Designing an antibody Fv against a bacterial transposase

The target is a bacterial transposase, or possibly one domain of it. The site is largely a face of beta strands, mixing aromatic and charged side chains, with adjoining loops and a little helix. All structures and binding outcomes here come from prediction, and none has been measured.

Target sequence: MLIEDYFQQVQMLLASSAIVKIFNLDCDRRGMYEGFIRGKIDFPDNSFLYFREFVYTEISIDRKMYSYQYMNSQKDLIFRYDNTEHHRKLNLPTFPHHKHDGSEDNVIKSDAPFLAEVLNEVKKILG

Starting Fv: VH: QVQLVQSGAEVKKPGASVKVSCKAFGYTFTDSLMHWVRQAPGQGLEWVGWIFPDRGFTNYAQKFQGRVTMTRDTSISTAYMELSRLRSDDTAVYYCARFYLRDEDLDIWGQGTMVTVSS VL: DIQMTQSPSSVSASVGDRVTIACRASESVFTDLNWYQQRPGKAPQLLIYAAKYLESGVPSRFSGSGSGTDFTLTINSLQPEDFATYYCQQDFDFDSTFGGGTKLEIK

Co-folded model of the target and the binder:
Amino acid sequence: MLIEDYFQQVQMLLASSAIVKIFNLDCDRRGMYEGFIRGKIDFPDNSFLYFREFVYTEISIDRKMYSYQYMNSQKDLIFRYDNTEHHRKLNLPTFPHHKHDGSEDNVIKSDAPFLAEVLNEVKKILG
Amino acid sequence: QVQLVQSGAEVKKPGASVKVSCKAFGYTFTDSLMHWVRQAPGQGLEWVGWIFPDRGFTNYAQKFQGRVTMTRDTSISTAYMELSRLRSDDTAVYYCARFYLRDEDLDIWGQGTMVTVSS
Amino acid sequence: DIQMTQSPSSVSASVGDRVTIACRASESVFTDLNWYQQRPGKAPQLLIYAAKYLESGVPSRFSGSGSGTDFTLTINSLQPEDFATYYCQQDFDFDSTFGGGTKLEIK
């Protein structure tokens, strides 16, 4: 798909999500099928999700770099998904995809979720 | 034996261009970003930009927009950085660098290429 | 661009001393902060990645801490080989920016 179509899909996902209080997107087109997207999403309990993606969209949605960080109202990390190669010594079966669960120190395997699945995880936490 | 080997030192006059090469060995060249970082004599490290060799997409520091061009030749696993309209304050060592891949212990930096710009 | 500020710009210390170097980001980089050591005439070498994890072969006298905007590199019991320049670097954003460096000199 065109990169602008992907950006619109992300915007529509956030605009239609019942748990999203407010969001801001920064979309940067770098080619017909490539670009950067950053977002900050505020939830009703004043928790927030910050995310970024460097993505190719020609054949599939291929996130070359991504991170999703969910924080409570006091800015404590609740979880983070990313595909940085920083935790190679842990030898996780999903490397470079990993999750920080409950703290930056607790690094475990990741299902490499997309934004929609991350929002569902936040929904479960919000109750 | 993962390594990055850069082209040799260059002496240029102001207004000229320079093109530095960086050949990758021992890993899949198209799987990771190639960064370029420079260091003027006695100064700190300055990020210039990166290229993703897969499709040749680039991201440049604002300071270098319009003067830097990064390219690659995937058939010889080589990245290039060209800096145009050279000024004396472009005198620096230019490094290429690639961040860690799976099962490797260290970031990999090239040996550096000294570019001297003098009249 | 995320601005990275290191302090101090230089430190004079003796072998056996404990030294701390601070790095501050202009906005949160979470834990995507690396520390590099550079000896004169050499390329930089990675010491610490993801704020606190030691790269292979780095002595345990080095440690990193922090998250968000404030980070610290600590060297316990300085050795002669530790006299070098140290840089922090963020790789959170798509631009990989460096701090201004901290030169560690023998007293």
């Amino acid at each position: 798909m065109l990169i602008e179509d992907y950006f619109q899909q992300v915007q529509m996902l956030l605009a239609s999500s019942a748990i999203v209080k407010i969001f801001n997107l920064d979309c940067d087109r770098r080619g017909m099928y490539e670009g950067f997207i950053r977002g900050k999403i505020d939830f009703p309990d004043n928790s927030f999700l910050y995310f970024r993606e460097f993505v190719y969209t020609e054949i599939s949605i291929d996130r070359k770099m991504y991170s999703y960080q969910y924080m409570n109202s006091q800015k404590d990390l609740i979880f983070r998904y990313d595909n940085t190669e920083h935790h190679r010594k842990l030898n996780l079966p999903t490397f470079p995809h990993h999750k920080h669960d409950g703290s930056e120190d607790n690094v475990i395997k990741s299902d490499a979720p997309f934004l929609a699945e991350v929002l569902n995880e936040v929904k479960k936490i919000l109750g | 034996q993962v390594q990055l080997v850069q082209s040799g030192a260059e002496v240029k006059k102001p207004g000229a261009s320079v093109k530095v090469s960086c050949k990758a060995f021992g890993y899949t060249f198209t799987d990771s970003l190639m960064h370029w970082v420079r260091q003027a004599p006695g100064q700190g490290l300055e990020w210039v930009g990166w290229i993703f060799p897969d499709r040749g997409f680039t991201n440049y520091a604002q300071k270098f927009q319009g003067r830097v061009t990064m390219t690659r030749d995937t058939s010889i696993s080589t990245a290039y950085m060209e800096l145009s309209r050279l000024r004396s304050d472009d005198t620096a060592v230019y490094y290429c660098a690639r961040f860690y891949l799976r099962d490797e212990d260290l970031d990999i930096w090239g040996q550096g290429t000294m570019v001297t710009v003098s009249s | 661009d995320i601005q990275m500020t290191q302090s101090p710009s230089s430190v004079s210390a003796s072998v056996g001393d404990r030294v701390t170097i601070a790095c501050r980001a202009s906005e949160s980089v979470f834990t995507d902060l690396n520390w590099y050591q550079q000896r004169p005439g050499k390329a930089p070498q990675l010491l610490i990645y993801a704020a606190k994890y030691l790269e292979s072969g780095v002595p345990s006298r080095f440690s990193g801490s922090g998250s968000g905007t404030d980070f610290t590199l600590t060297i316990n019991s300085l050795q002669p080989e530790d006299f070098a320049t140290y840089y922090c670097q963020q790789d959170f954003d798509f631009d990989s920016t460096f701090g201004g460096g901290t030169k560690l000199e023998i007293k």

Binder residues carry H: or L: for the heavy or light chain, and target residues have no prefix. Numbering is sequential along each chain. Each round edits the best design so far, called the parent, and is compared with it.

Round 1. The edits are L:Asn34→Ser + L:Asp93→Gln + L:Phe94→Tyr. The asparagine makes no steady contact, the aspartate pairs with Arg38, and the CDR-L3 phenylalanine nestles among Phe36, Arg38, Arg52, Glu53, Phe54 and Met65. The combination is predicted to weaken binding severely. No reliable pose emerges, perhaps because a salt bridge is lost and a hydroxyl enters a crowded patch.

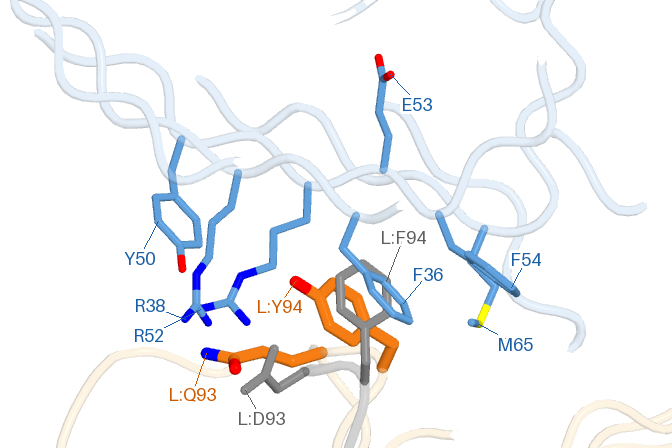
L:Phe94→Tyr + L:Asp93→Gln near Phe36, Arg38 and Phe54, with old side chains gray, new ones orange and target residues blue. In every panel, a dashed line is a polar contact in that particular model; the text counts only contacts that most of the models share.

Round 2. In CDR-L1, L:Phe30→Gln + L:Asp32→Trp replaces a ring lying against Tyr50, Gln69 and Met71 and an acid paired with Arg80. The variant is expected to be a weaker binder. Its placement is uncertain, but tryptophan cannot supply the charge that suits Arg80.

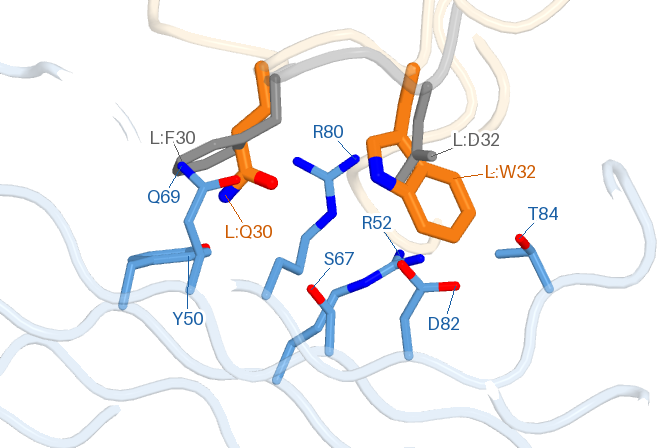
L:Phe30→Gln + L:Asp32→Trp beside Tyr50, Gln69 and Arg80.

Round 3. H:Phe52→Ile + H:Tyr100→Pro + L:Asp91→Ala spans both chains. The phenylalanine rests on Phe54, Tyr56 and Lys64, the tyrosine grazes Glu85 and Arg88, and the aspartate hydrogen-bonds to His86. These edits are predicted to impair binding greatly, leaving no dependable pose. Lost contacts or a proline-distorted CDR-H3 could be responsible.

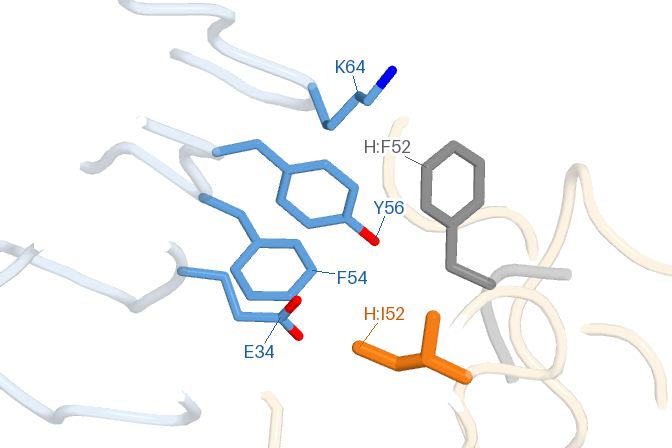
H:Phe52→Ile with Phe54, Tyr56 and Lys64.

Round 4. L:Asp91→Thr + L:Phe94→Ser alters the CDR-L3 partner of His86 and the ring seated against Phe36, Phe54 and Met65. A much weaker binder is expected. No convincing complex forms, plausibly because serine is too small and polar to cover that hydrophobic patch, though the threonine may contribute.

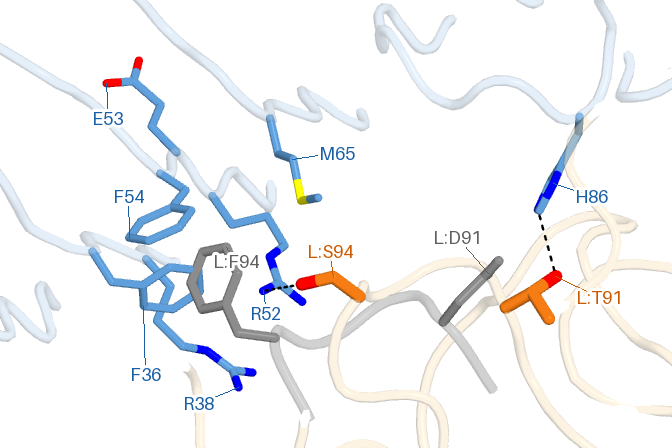
L:Phe94→Ser + L:Asp91→Thr with Phe36, Phe54, Met65 and His86.

Round 5. H:Asp105→Gly + L:Phe94→Tyr changes the same ring, along with a CDR-H3 residue whose backbone bonds to Arg88. The pair is predicted to weaken binding, and the pose is unresolved. Every variant replacing L:Phe94 has fared poorly, suggesting a preference for phenylalanine, although each carries other edits.

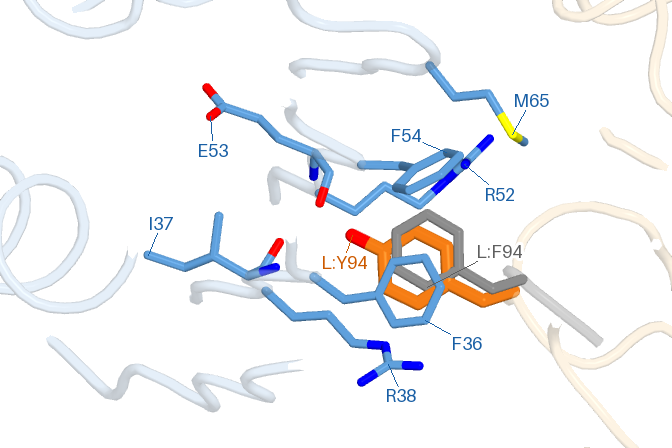
L:Phe94→Tyr overlaid on the parent's pose, near Phe36, Arg52 and Phe54.

Round 6. In H:Trp50→Ser + L:Tyr53→Trp, the original CDR-H2 tryptophan covers Phe36 and Phe54, while the CDR-L2 tyrosine only brushes His87, Glu104 and Asp105. This is predicted to impair binding sharply. Without a trustworthy pose, my best guess is the removal of a broad ring from the target's aromatic patch.

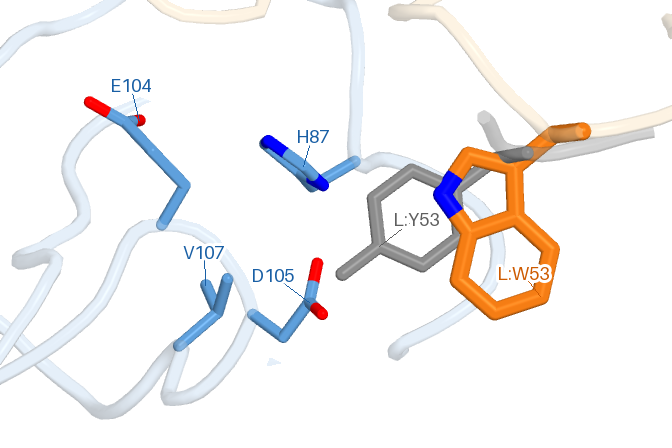
L:Tyr53→Trp beside His87, Glu104 and Asp105.

Round 7. H:Phe52→Asn + H:Tyr100→Arg + L:Asp32→Asn replaces the ring on Phe54, Tyr56 and Lys64, the tyrosine skimming Glu85 and Arg88, and the acid facing Arg80. The result is expected to be a far weaker binder. It cannot be placed reliably; giving up both aromatic packing and a charge pair may explain why.

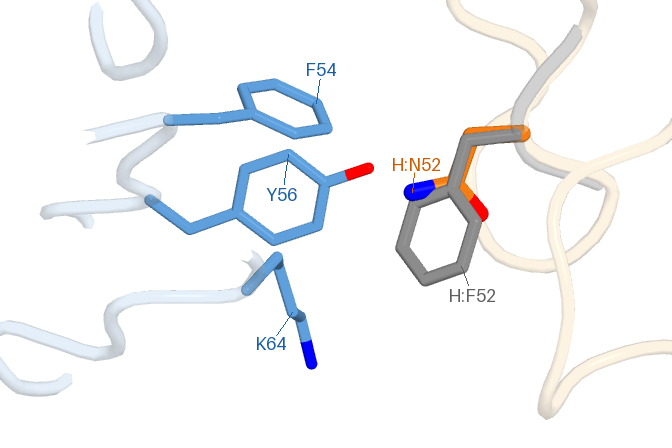
H:Phe52→Asn superposed on the parent's pose, with Phe54, Tyr56 and Lys64.

Round 8. H:Phe57→Met + H:Arg102→Lys changes a CDR-H2 ring touching Glu34 and Tyr56 and a CDR-H3 arginine lying against Phe95. The pair is predicted to strengthen binding, and this design becomes the parent. Methionine lies across Arg30, Glu34, Gly35, Phe36 and Phe54, while the lysine's backbone bonds to Glu85. A flexible hydrophobic chain may fit this surface better than a rigid ring, but either edit could account for the gain.

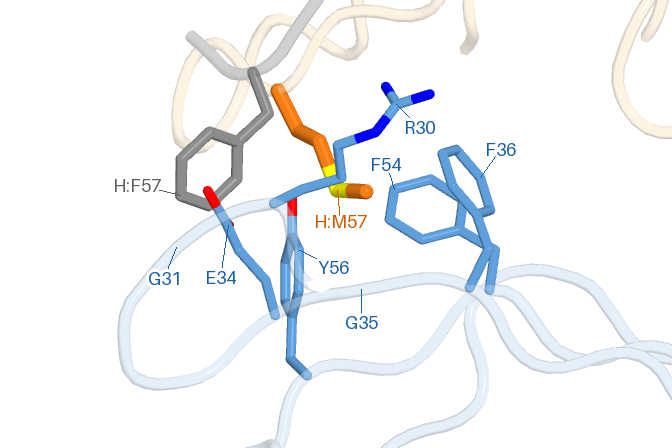
H:Phe57→Met among Arg30, Glu34, Phe36, Phe54 and Tyr56.

Round 9. H:Met57→His + H:Tyr100→Arg + L:Phe30→Tyr replaces that methionine, a tyrosine now resting on Glu85, and a ring contacting Gln69, Met71, Leu77 and Glu104. The set is predicted to weaken binding greatly. No clear pose results; polar histidine may substitute poorly for methionine, and the arginine also featured in round 7.

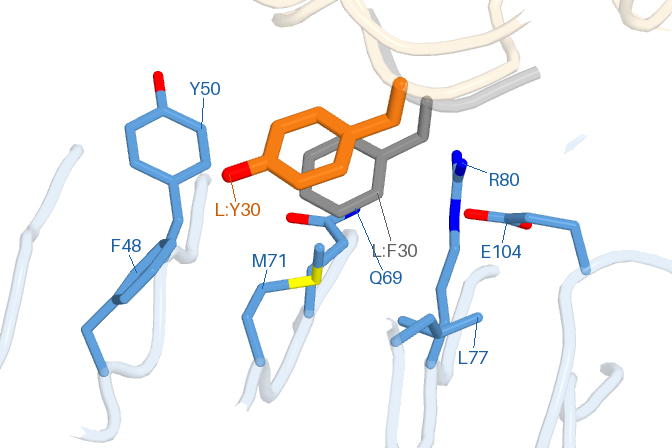
L:Phe30→Tyr laid onto the parent's pose, near Gln69, Met71 and Leu77.

Round 10. H:Lys102→Asn + L:Phe30→Gly + L:Thr31→Pro alters the lysine bonded to Glu85, the same CDR-L1 ring, and a threonine hydrogen-bonded to Glu104. A weaker binder is expected. Asparagine leans on Arg88, glycine scarcely reaches Gln69, and proline sits against Arg80 and Glu104. The new packing probably fails to repay the lost ring and hydrogen bonds.

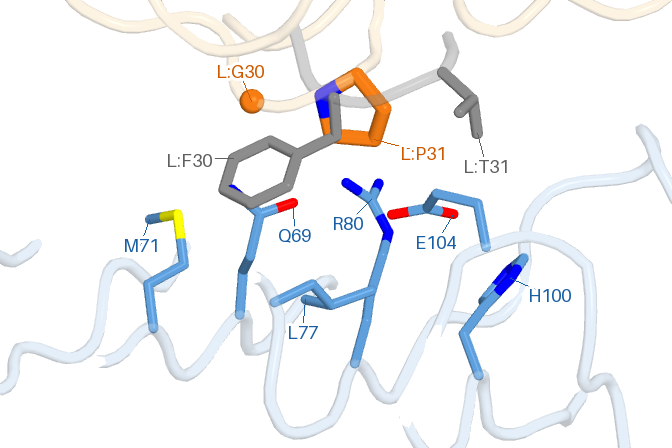
L:Phe30→Gly + L:Thr31→Pro with Gln69, Arg80 and Glu104.

Round 11. The edits are H:Leu101→Met + L:Phe30→Val + L:Phe92→Asn. The leucine's backbone bonds to Glu85, L:Phe30 covers the Met71 patch, and L:Phe92 touches Gln69 while its backbone bonds to Arg52. Binding is predicted to stay about the same, so the parent is kept. Valine touches Glu104, and the other new residues make only glancing contact. Gains elsewhere, including an L:Asp95 salt bridge to Arg52, may offset losses such as the L:Asp93 bridge to Arg38.

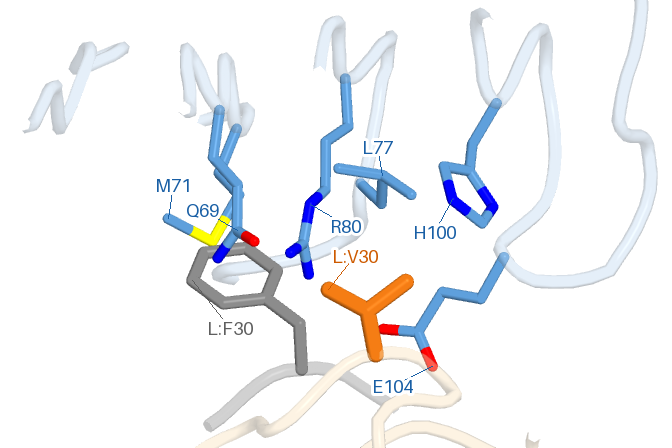
L:Phe30→Val near Gln69, Met71 and Glu104.

Round 12. H:Phe52→Ile + L:Thr31→Ser trims the ring on Phe54, Tyr56 and Lys64 and the threonine bonded to Glu104. Together they are predicted to impair binding. Serine preserves the threonine's contacts, whereas isoleucine retains only Phe54, and nearby H:Arg55 loses its salt bridge to Glu58. That points toward the missing ring, whose flat face probably spans this patch better than a branched chain.

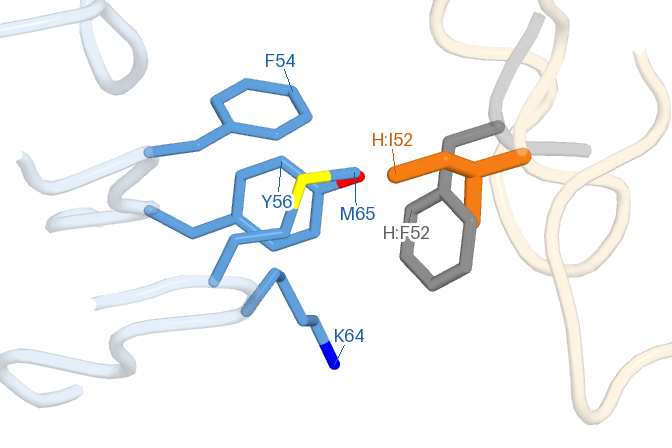
H:Phe52→Ile beside Phe54, Tyr56, Lys64 and Met65.

Round 13. The edits are H:Asp54→Glu + H:Glu104→Gln + L:Ala50→Phe. The aspartate bonds to Tyr56 and pairs with Lys64, the CDR-H3 glutamate hardly reaches Arg88, and the CDR-L2 alanine touches His86. This variant is expected to be a much stronger binder and becomes the parent. H:Glu54 keeps the Lys64 bridge, H:Gln104 hydrogen-bonds to Arg52 and contacts Met65 and Thr84, and L:Phe50 fits against Arg80, His86 and His100. H:Phe99 and H:Leu101 also close onto Met65. Removing a charge may let CDR-H3 settle while the new ring fills spare room, though no edit is tested alone.

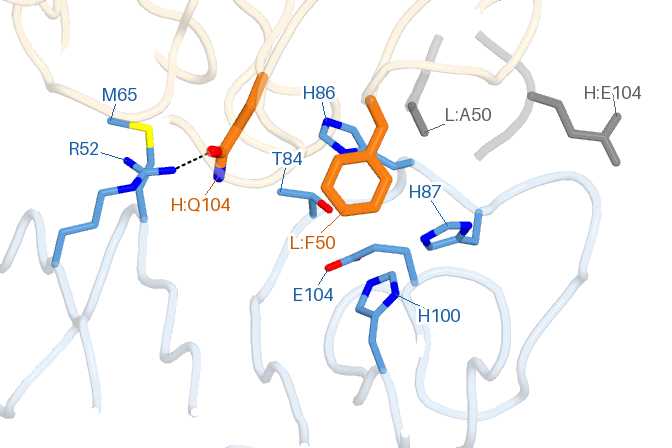
L:Ala50→Phe + H:Glu104→Gln with Arg52, Met65, Thr84, His86 and His100.

Round 14. In CDR-L3, L:Phe92→Tyr + L:Asp95→Lys changes a residue holding Arg52 through packing and a backbone bond, and an acid with no lasting contact. The pair is predicted to weaken binding. Tyrosine contacts Arg38 and Arg52 and bonds to the Phe51 backbone, while lysine finds no partner. L:Asp93 loses its Arg38 bridge, and L:Phe30 leaves Gln69 and Met71. A shifted loop or added positive charge near these arginines could be the cause.

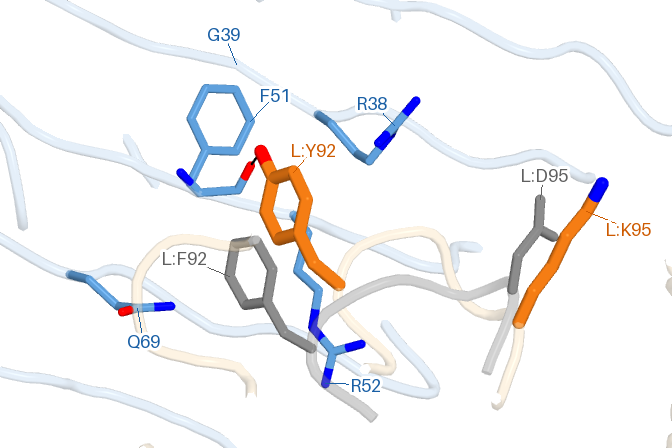
L:Phe92→Tyr + L:Asp95→Lys near Arg38, Phe51 and Arg52.

Round 15. H:Asp103→Lys + L:Phe50→Tyr + L:Leu54→Asp replaces an acid paired with Arg88, the ring against Arg80, His86 and His100, and a leucine without steady contact. A far weaker binder is expected. Lysine keeps a backbone bond to His86 but loses the salt bridge, tyrosine bonds to Arg80 and Asp82 but leaves His100, and the new aspartate stays unengaged. CDR-H2 also loses some packing. Charge reversal beside Arg88 and the cost of burying a hydroxyl are both plausible reasons.

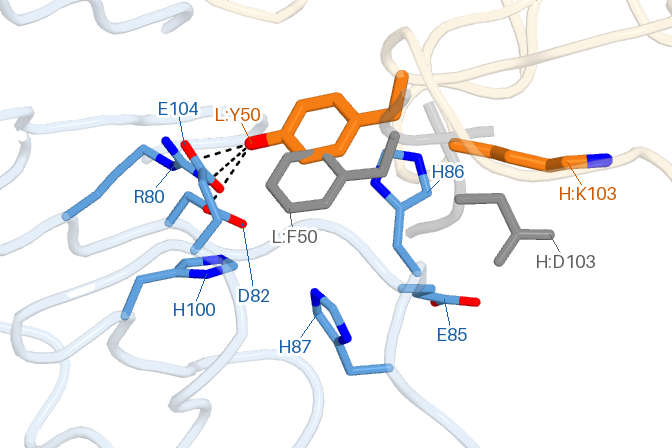
L:Phe50→Tyr + H:Asp103→Lys with Arg80, Asp82, His86 and His100.

The best design overall comes from round 13 and carries H:Asp54→Glu + H:Phe57→Met + H:Arg102→Lys + H:Glu104→Gln + L:Ala50→Phe. It is expected to be a much stronger binder than the starting Fv, though its interface is modelled with only moderate confidence.

Final Fv: VH: QVQLVQSGAEVKKPGASVKVSCKAFGYTFTDSLMHWVRQAPGQGLEWVGWIFPERGMTNYAQKFQGRVTMTRDTSISTAYMELSRLRSDDTAVYYCARFYLKDQDLDIWGQGTMVTVSS VL: DIQMTQSPSSVSASVGDRVTIACRASESVFTDLNWYQQRPGKAPQLLIYFAKYLESGVPSRFSGSGSGTDFTLTINSLQPEDFATYYCQQDFDFDSTFGGGTKLEIK

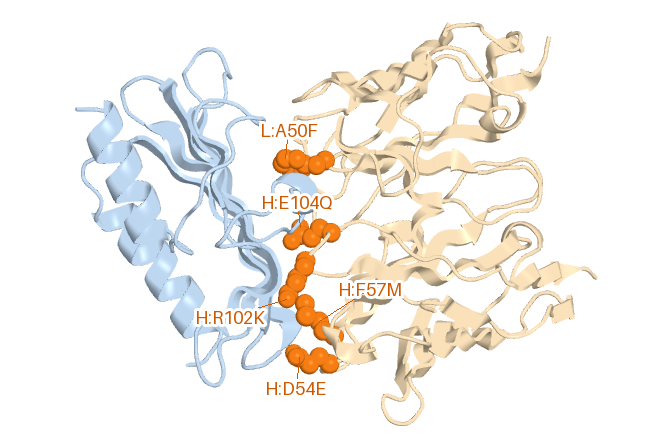
The final complex, with the target pale blue, the binder pale orange and side chains that differ from the start as orange spheres.

For this target, the predictions favor hydrophobic cover over Phe36, Phe54, Tyr56 and Met65, supplied by aromatic H:Trp50, H:Phe52 and L:Phe94 and flexible H:Met57. They also favor neutral, polar H:Gln104 by Arg52 together with the L:Phe50 ring by His86. Around these, acids at H:54, H:103, L:32 and L:93 meet Lys64, Arg88, Arg80 and Arg38, respectively, and a small hydroxyl side chain at L:31 meets Glu104. L:30 and L:92 can give up their rings in at least one combination. Because the edits come in groups, these preferences remain inferences, but the predictions argue against shrinking the central aromatics, adding hydroxyls to the contacting phenylalanines, removing paired acids, or putting proline or glycine into the contact loops.